Side-chain swaps in a nanobody against a THEM5-like thioesterase

The target was a THEM5-like acyl-coenzyme A thioesterase from Boreoeutheria, possibly a single domain of the full protein. The site consisted mainly of beta strands, bordered by loops and a stretch of helix.

Target sequence: MERLGFEYVIFHNDSEKKCVCLFQPGPLLEGLPGIIHGGALGTMIDTTFFTTAYNSANAVFTGTMTIKFKSPVTLGTVVWLEAQITGMEGRKVYLSCEAQSSDRTTTFAEASAIFFQMK

Starting nanobody (VHH): QVQLQESGGGLVQPGGSLRLSCAASGRTSNIAAGSWFRQAPGKEREFVAVAKWDSGITFYADSVQGRFTVSRDDAKNTVYLQMNSLKPEDTAVYYCAIQVRVGGRYSYLYWGQGTQVTVSS

A model of the two together, with the target as the first chain:
């Protein structure tokens, strides 16, 4: 079992100001038996937000992040994380993210965030 | 600055095989991953397979695990999808996507135009 933790690929779309992350959780991310712990999904959501903001704005920091967990994620399944910039105001970058099954039929989580641009 | 061209689609009977190719041209140094997605009429685009360049790690959608194999040819900047034991539900337009890394942390996504795969009697 060679993929023990965070295995992922992130794709950025400059024209749409969004990213798609394909994430396959490994066994070290187990919370309840067979299910990843929410913190691991939160890490990948934050990583996807950061990449989305950083590729479309200046260097950024996480300000706030809100995650609504909808369904548990089974170990070994591939998660489709899709994040996009929803607005910008001064240094604030507003983002949303949806975490879904790879066939896009199940929503695991919905999230929003405010990141701050550095000058 | 990267153009992708998919090929190898076509009509095939259930149980058959096809091999898709995706050739990348342009600024192709620093390719980090090659991947395949598909979209059937009336459905959202879904993930099929990805191959990471550096680690050699591959992973697949559950629906194709064990039937499809993604691979690459670094010398040709080409990613492949070998599709075996094809089923009617595999019918879709298949898209290649290439991740190119800049500066070690940043990636750009480039899409191909798609190639039709039809699995039908």
């Amino acid at each position: 079992m060679e993929r023990l933790g965070f295995e992922y690929v992130i794709f950025h779309n400059d024209s749409e100001k969004k990213c798609v992350c394909l994430f396959q959780p490994g066994p070290l991310l187990e919370g309840l038996p067979g299910i990843i712990h929410g913190g691991a999904l939160g890490t990948m959501i934050d990583t996807t937000f950061f990449t989305t903001a950083y590729n479309s704005a200046n260097a950024v920091f996480t300000g706030t992040m809100t995650i609504k967990f909808k369904s548990p994620v089974t170990l070994g399944t591939v998660v489709w994380l899709e994040a996009q910039i929803t607005g910008m105001e001064g240094r604030k970058v507003y983002l949303s993210c949806e975490a879904q099954s790879s066939d896009r039929t199940t929503t695991f989580a919905e999230a929003s965030a405010i990141f701050f641009q550095m000058k | 600055q990267v153009q992708l061209q998919e090929s190898g689609g076509g009509l095939v009977q259930p149980g058959g095989s096809l091999r898709l190719s995706c050739a990348a041209s342009g600024r192709t140094s620093n390719i980090a991953a090659g991947s395949w997605f598909r979209q059937a009429p009336g459905k959202e685009r879904e993930f099929v397979a990805v191959a990471k360049w550096d680690s050699g790690i591959t992973f697949y959608a559950d629906s194709v695990q064990g039937r499809f194999t993604v691979s690459r040819d670094d010398a040709k900047n080409t990613v492949y999808l070998q599709m075996n034991s094809l089923k009617p539900e595999d019918t879709a337009v298949y898209y290649c996507a290439i991740q190119v890394r800049v500066g070690g942390r940043y990636s750009y996504l480039y899409w191909g135009q798609g190639t039709q795969v039809t699995v039908s009697s």

Numbering runs sequentially along each chain and follows no antibody scheme. All structures and binding outcomes here were computed, not measured.

In the starting model, the nanobody's framework residues Phe37 and Phe47 lay against target Leu22 and Trp80. CDR2 covered the area around target Glu7, while CDR3 ran along target Ile10 to His12 and reached the helix at Tyr54 and Asn55. Each step applied one or more swaps to the incumbent, the best nanobody so far, and was judged against it.

Step 1 paired Phe59→His in CDR2 with Tyr108→Trp in CDR3, and predicted binding was sharply reduced. Phe59 had rested on target Glu7, Leu22, Gln24 and Val78, while Tyr108 only grazed target His12 and Asp14. The variant could not be placed reliably. Histidine may be too polar for the leucine and valine, but the two swaps were not separated.

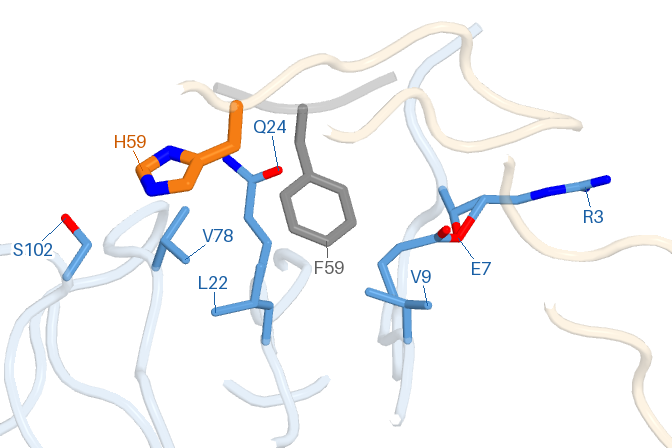
Phe59→His near target Glu7, Leu22, Gln24 and Val78, with the old side chain gray, the new one orange and target residues blue. Each close-up shows one of several predicted models, with close polar atoms joined by dashes; some don't hold up in repeat predictions, and the text doesn't count them.

Step 2, Ile57→Met in CDR2 with Leu109→Tyr in CDR3, underperformed in silico. Methionine kept isoleucine's contacts with target Arg3 and Glu7. Tyrosine spread from target Phe11 onto Ile10 and His12, but position 109 lost its backbone hydrogen bond to that histidine. The extra bulk may have disturbed the pairing of the two backbones.

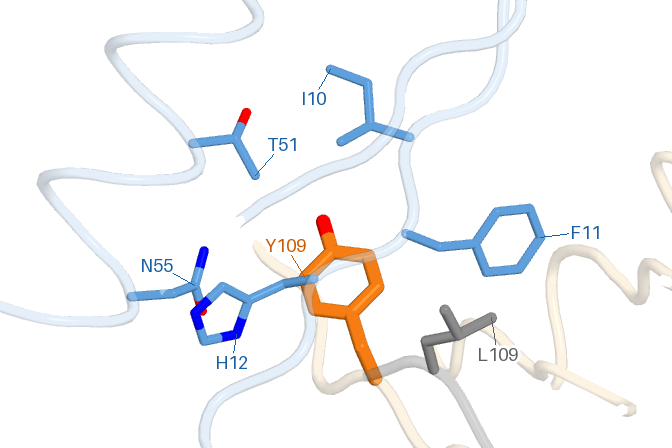
Leu109→Tyr beside target Ile10, Phe11 and His12.

Step 3 made one CDR3 swap, Arg101→Lys, which was predicted to improve binding and was carried forward. Both side chains are positive and neither held a lasting contact with the target, so the contacts do not explain the gain.

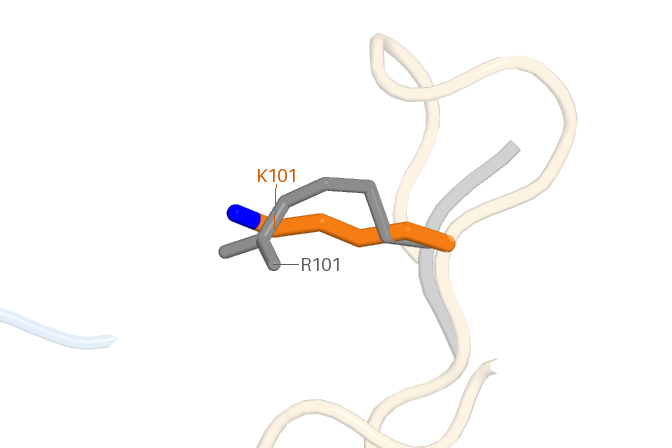
Arg101→Lys, with no target residue near enough to draw.

Step 4 combined Ser35→Gly in CDR1 with Phe59→Tyr and was strongly disfavored by the calculation. Glycine gave up serine's faint touch on target Phe11. Tyrosine hydrogen-bonded to the backbone of target Tyr8 but left Leu22 and Val78, and binder Phe47 lost its backbone bond to target Ser102. The new polar contact may have been a poor trade for hydrophobic burial.

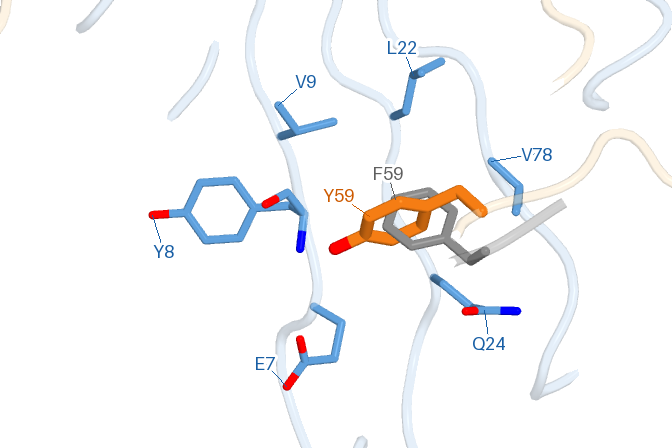
Phe59→Tyr among target Tyr8, Leu22, Gln24 and Val78.

Step 5 brought Ser35→His together with Lys52→Arg in CDR2, and the pair outperformed the incumbent in silico. Histidine reached target Val9 and Phe11, plausibly filling space that serine left open. Arginine stayed against target Val9 but lost lysine's salt bridge to Glu7 and hydrogen bond to the Tyr8 backbone. Elsewhere, binder Arg105 gained a backbone bond to target Asn55, and binder Leu109 lost its bond to target His12. Neither swap was tested alone, and both were kept.

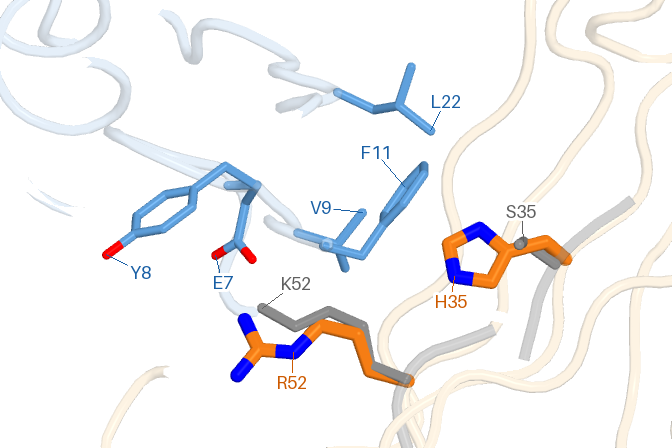
Lys52→Arg and Ser35→His near target Glu7, Val9 and Phe11.

With Phe59→Lys and Tyr108→Phe in step 6, predicted binding fell steeply. In the incumbent, Phe59 lay on target Tyr8, Leu22, Gln24 and Val78, and Tyr108 on target His12. No dependable complex emerged. Putting a charge on a largely nonpolar patch is a plausible cause, though the missing hydroxyl at 108 could also have mattered.

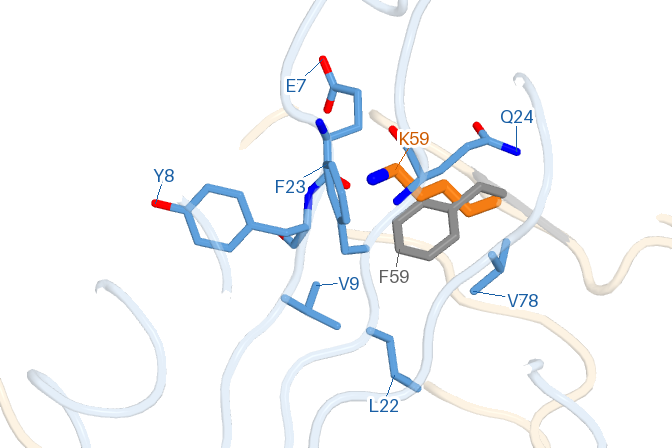
Phe59→Lys, overlaid on the earlier design's pose, near target Tyr8, Leu22 and Val78.

Step 7 introduced Thr58→Glu in CDR2 with Ser107→His and Leu109→Phe in CDR3, a set predicted to impair binding severely. Thr58 had hydrogen-bonded to target Arg3, Ser107 to the backbone of target Ile10 and His12, and Leu109 had leaned on target Phe11. The variant's placement was uncertain. Two new rings may have crowded CDR3's close approach to that strand.

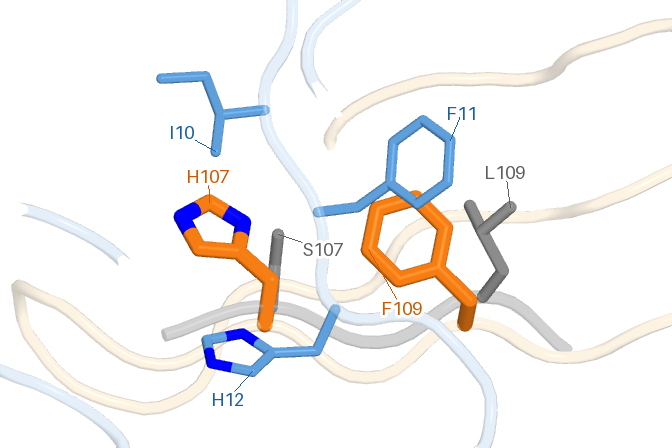
Leu109→Phe and Ser107→His, overlaid on the earlier pose, along target Ile10, Phe11 and His12.

Step 8 tried His35→Thr, Phe59→Leu and Leu109→Met, and the calculation heavily disfavored it. All three original residues had covered hydrophobic target surface: His35 at Val9 and Phe11, Phe59 around Leu22 and Val78, and Leu109 at Phe11. With no trustworthy model of the new complex, a poorer fit across these patches remains a guess.

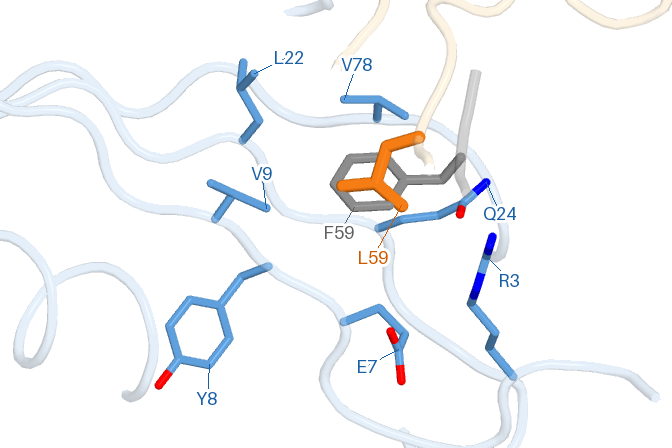
Phe59→Leu near target Tyr8, Leu22, Gln24 and Val78.

Step 9, Tyr108→Asn alone, underperformed by a wide margin in silico. Asparagine kept the contact with target His12, touched Asn13, and added hydrogen bonds to His12 and the Asp14 backbone. However, binder Arg105 and Tyr106 both let go of target Asn55. The local gains may have come at the price of drawing CDR3 away from the helix.

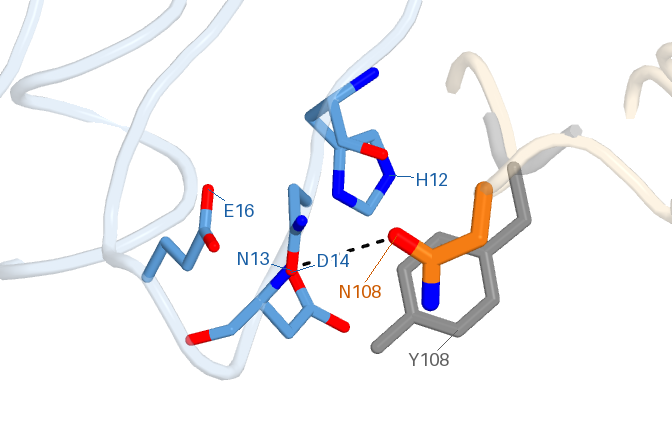
Tyr108→Asn beside target His12, Asn13 and Asp14.

In step 10, Ile57→Thr, Phe59→Tyr and the CDR3 swap Tyr106→Arg greatly reduced predicted binding. Ile57 had touched target Glu2 and Glu7, Phe59 the patch around target Leu22, and Tyr106 target His12 and Asn55. No reliable arrangement was found. Tyr59 was shared with step 4, which casts suspicion on its hydroxyl without isolating it.

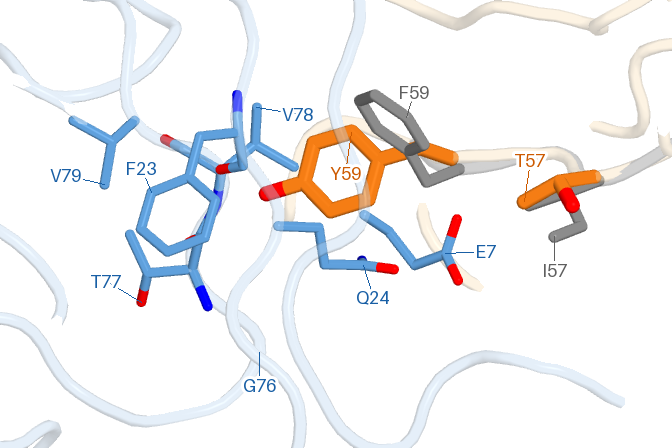
Phe59→Tyr and Ile57→Thr, overlaid on the earlier pose, near target Glu7, Gln24 and Val78.

Step 11 changed two neighbors, Tyr108→Lys and Leu109→His, and was predicted to weaken binding greatly. The old pair had covered target His12 and Phe11, and the new contacts could not be assigned with confidence. More polar side chains may cover those rings less well.

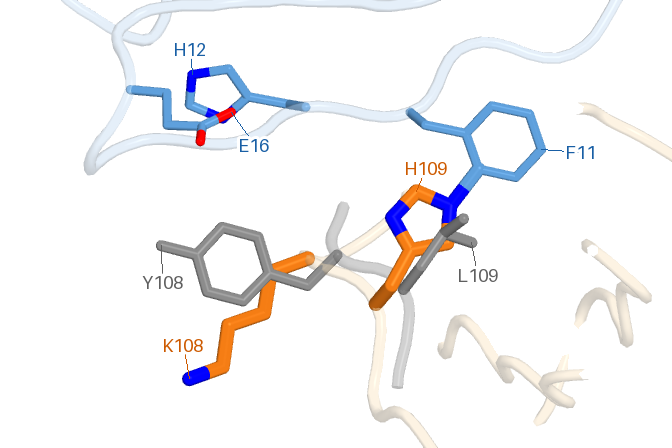
Leu109→His and Tyr108→Lys near target Phe11, His12 and Glu16.

Step 12 grouped Ile57→Thr, Tyr106→Phe and Tyr108→Glu and was disfavored by the calculation. Thr57 touched target Arg3 and Glu7, while Phe106 made a backbone bond to target His12 but no longer reached Asn55. Glu108 stayed on target His12 yet brought its negative charge close to Asp14. That repulsion may have contributed, as may the framework's lost contacts with target Arg104.

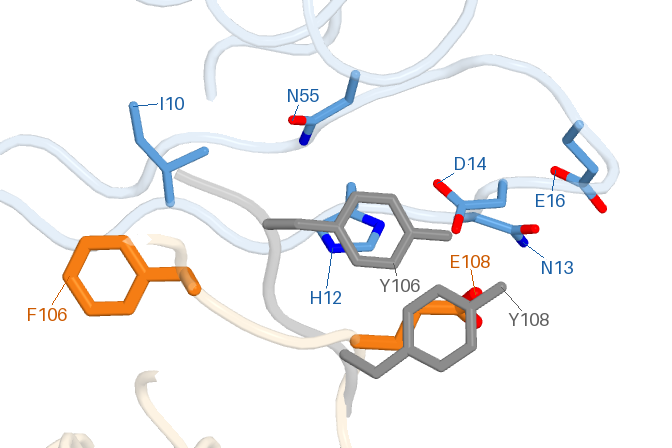
Tyr108→Glu and Tyr106→Phe near target His12, Asp14 and Asn55.

Ile57→Val, Phe59→Leu and Leu109→Glu made up step 13, which fell far behind in silico. Valine only brushed target Glu7 and Val9, leucine retained target Leu22, Gln24 and Val78 but lost Tyr8, and glutamate lay against target Phe11 and His12. The nanobody also shifted on the target. Smaller CDR2 side chains and a charge beside a nonpolar ring are both plausible costs.

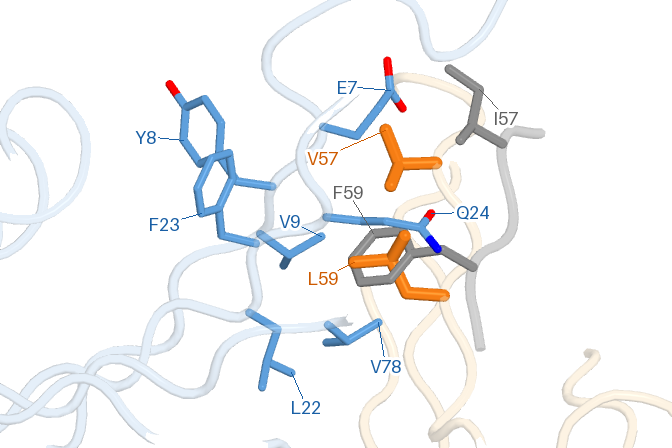
Phe59→Leu and Ile57→Val near target Glu7, Tyr8, Val9 and Leu22.

After Thr58→Pro, Ser107→Asp and Tyr108→Trp in step 14, predicted binding was much reduced. The original residues had engaged target Arg3, Ile10 and His12, and the variant yielded no convincing complex. Proline restricts the backbone, and aspartate cannot donate a side-chain hydrogen bond as serine can, so either might have hurt, as might tryptophan's bulk.

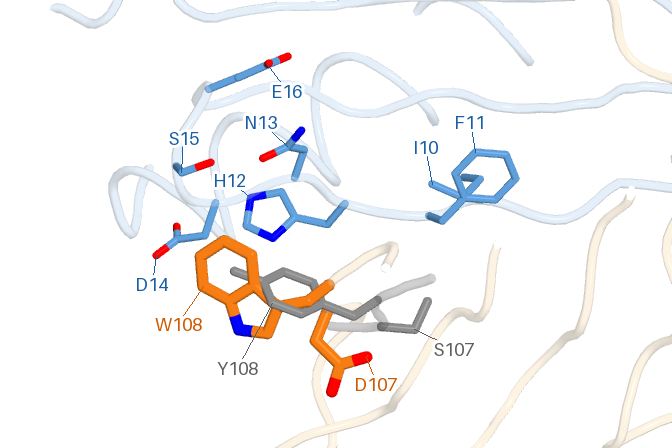
Tyr108→Trp and Ser107→Asp near target Ile10, His12 and Asp14.

Step 15 tested Phe59→Met alone, and predicted binding was essentially unchanged, so the incumbent stayed. Methionine kept target Leu22 and Gln24 while exchanging Tyr8 and Val78 for Glu7 and Val9. This suggests that a long, flexible nonpolar side chain can stand in for the aromatic ring.

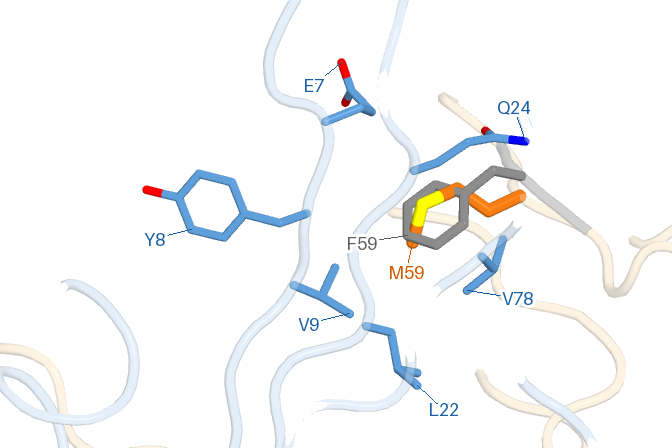
Phe59→Met among target Glu7, Val9, Leu22 and Gln24.

Step 16 joined Thr58→Glu, Ser107→Tyr and Leu109→Tyr, and the calculation came down heavily against it. These positions had supplied hydrogen bonds to target Arg3, Ile10 and His12 and cover for Phe11. The new interface was too uncertain to read. As in step 7, large rings along the strand may have been the trouble, but both steps also carried Glu58.

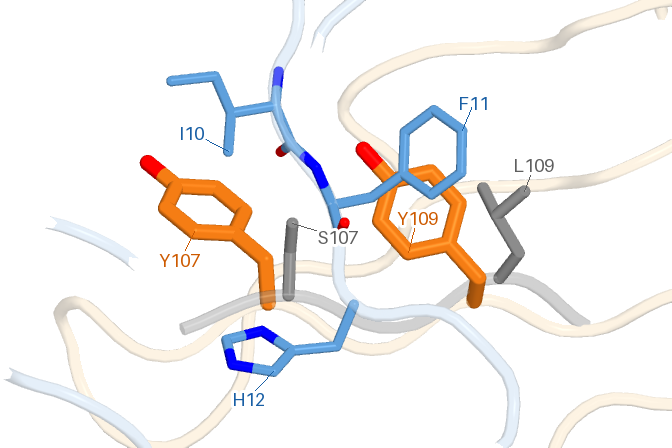
Leu109→Tyr and Ser107→Tyr, overlaid on the earlier pose, beside target Ile10, Phe11 and His12.

Step 17, the single CDR3 swap Arg105→Leu, was predicted to impair binding badly. Arginine had lain against target Phe50, with its backbone bonded to target Asn55, and the leucine variant had no well-defined placement. Leucine could in principle make the same backbone bond, so arginine's reach or charge probably mattered.

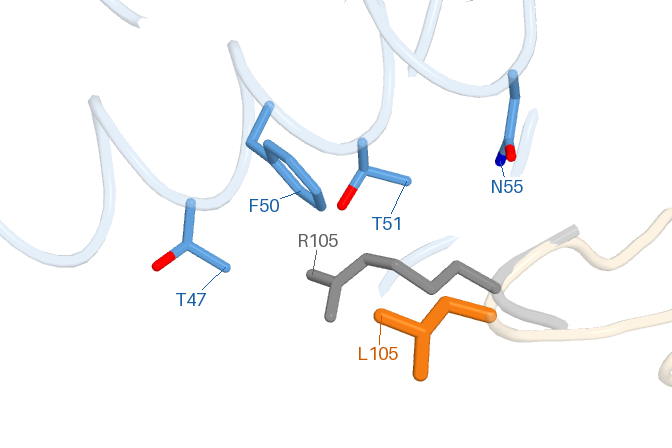
Arg105→Leu, overlaid on the earlier pose, near target Phe50, Thr51 and Asn55.

Step 18 combined Arg52→Lys with Gly104→Thr and Tyr106→Arg in CDR3. It was favored by the calculation and became the incumbent. Lysine recovered the salt bridge to target Glu7 and the bond to the Tyr8 backbone while still touching Val9. Arg106 kept tyrosine's contacts with target His12 and Asn55 and added a hydrogen bond to the Asn55 backbone. Position 104 had no persistent contact before or after. The added polar bonds could explain the gain, but no single swap can be credited.

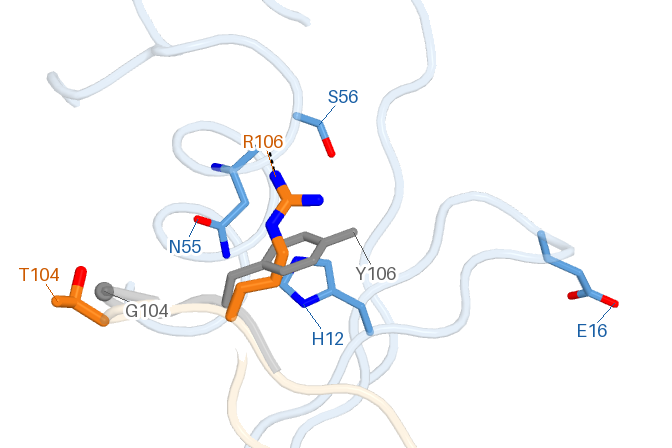
Tyr106→Arg and Gly104→Thr, shown with target His12, Glu16, Asn55 and Ser56.

Step 19 made three CDR3 swaps, Gln99→Ala, Ser107→Gly and Tyr108→Arg, and underperformed severely in silico. Gln99 and Ser107 had both hydrogen-bonded to the backbone of target Ile10, and Tyr108 had rested on target His12 and Asp14. The variant could not be positioned with any assurance. Alanine and glycine cannot make side-chain hydrogen bonds, which may have loosened the loop from the strand.

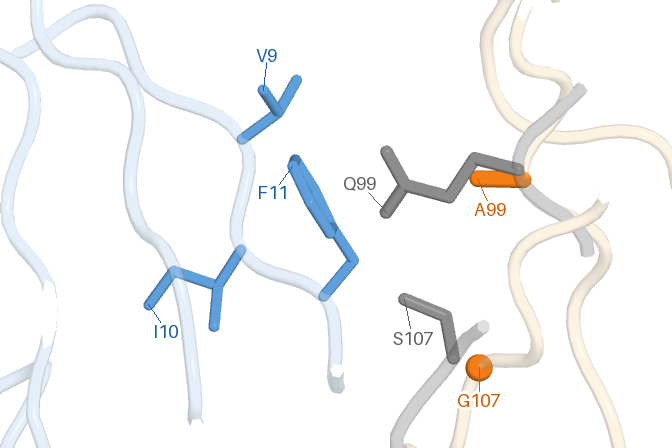
Ser107→Gly and Gln99→Ala near target Val9, Ile10 and Phe11.

The best design overall came from step 18. It differed from the start by Ser35→His, Arg101→Lys, Gly104→Thr and Tyr106→Arg, with position 52 back at lysine. Its predicted binding was far better than the starting nanobody's, and its interface was modelled with confidence.

Final sequence: QVQLQESGGGLVQPGGSLRLSCAASGRTSNIAAGHWFRQAPGKEREFVAVAKWDSGITFYADSVQGRFTVSRDDAKNTVYLQMNSLKPEDTAVYYCAIQVKVGTRRSYLYWGQGTQVTVSS

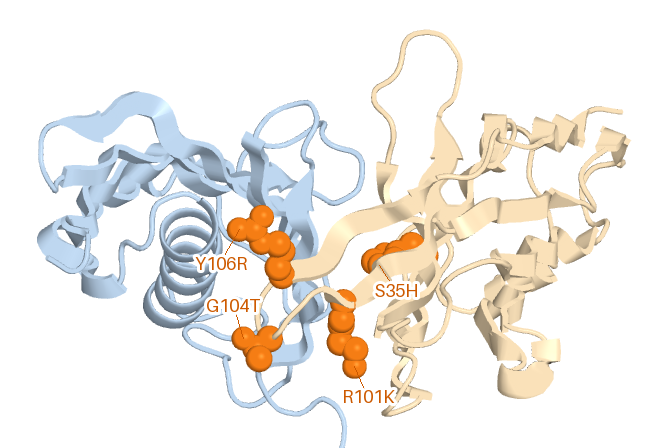
The whole final complex, with the target pale blue, the binder pale orange and side chains that differ from the start as orange spheres.

Against this target, the predictions favored nonpolar cover over the strands. Binder Phe37 and Phe47 covered target Leu22 and Trp80, though neither was varied. Binder position 59 suited phenylalanine, or about equally methionine, over target Leu22 and Gln24, while binder His35 and Leu109 met target Phe11.

Around that core, the favored design used polar groups that could reach the target's backbone. Binder Lys52 bonded to target Tyr8 and paired with Glu7, and binder Gln99 and the small Ser107 held the target strand at Ile10 and His12. Binder Ile57 and Thr58 engaged target Arg3, and the long, positive Arg105 and Arg106 reached the target helix around Asn55. Single swaps gave the clearest support for keeping Arg105, and Tyr108 against target His12.

The predictions argued against leucine at 105 and asparagine at 108. Less certainly, because the swaps came in groups, they disfavored polar or charged residues at 59, replacements for Ser107 or Leu109, and an acid beside target Asp14. New hydrogen bonds were not enough to improve predicted binding when the nanobody also gave up contact with target Leu22 or Asn55.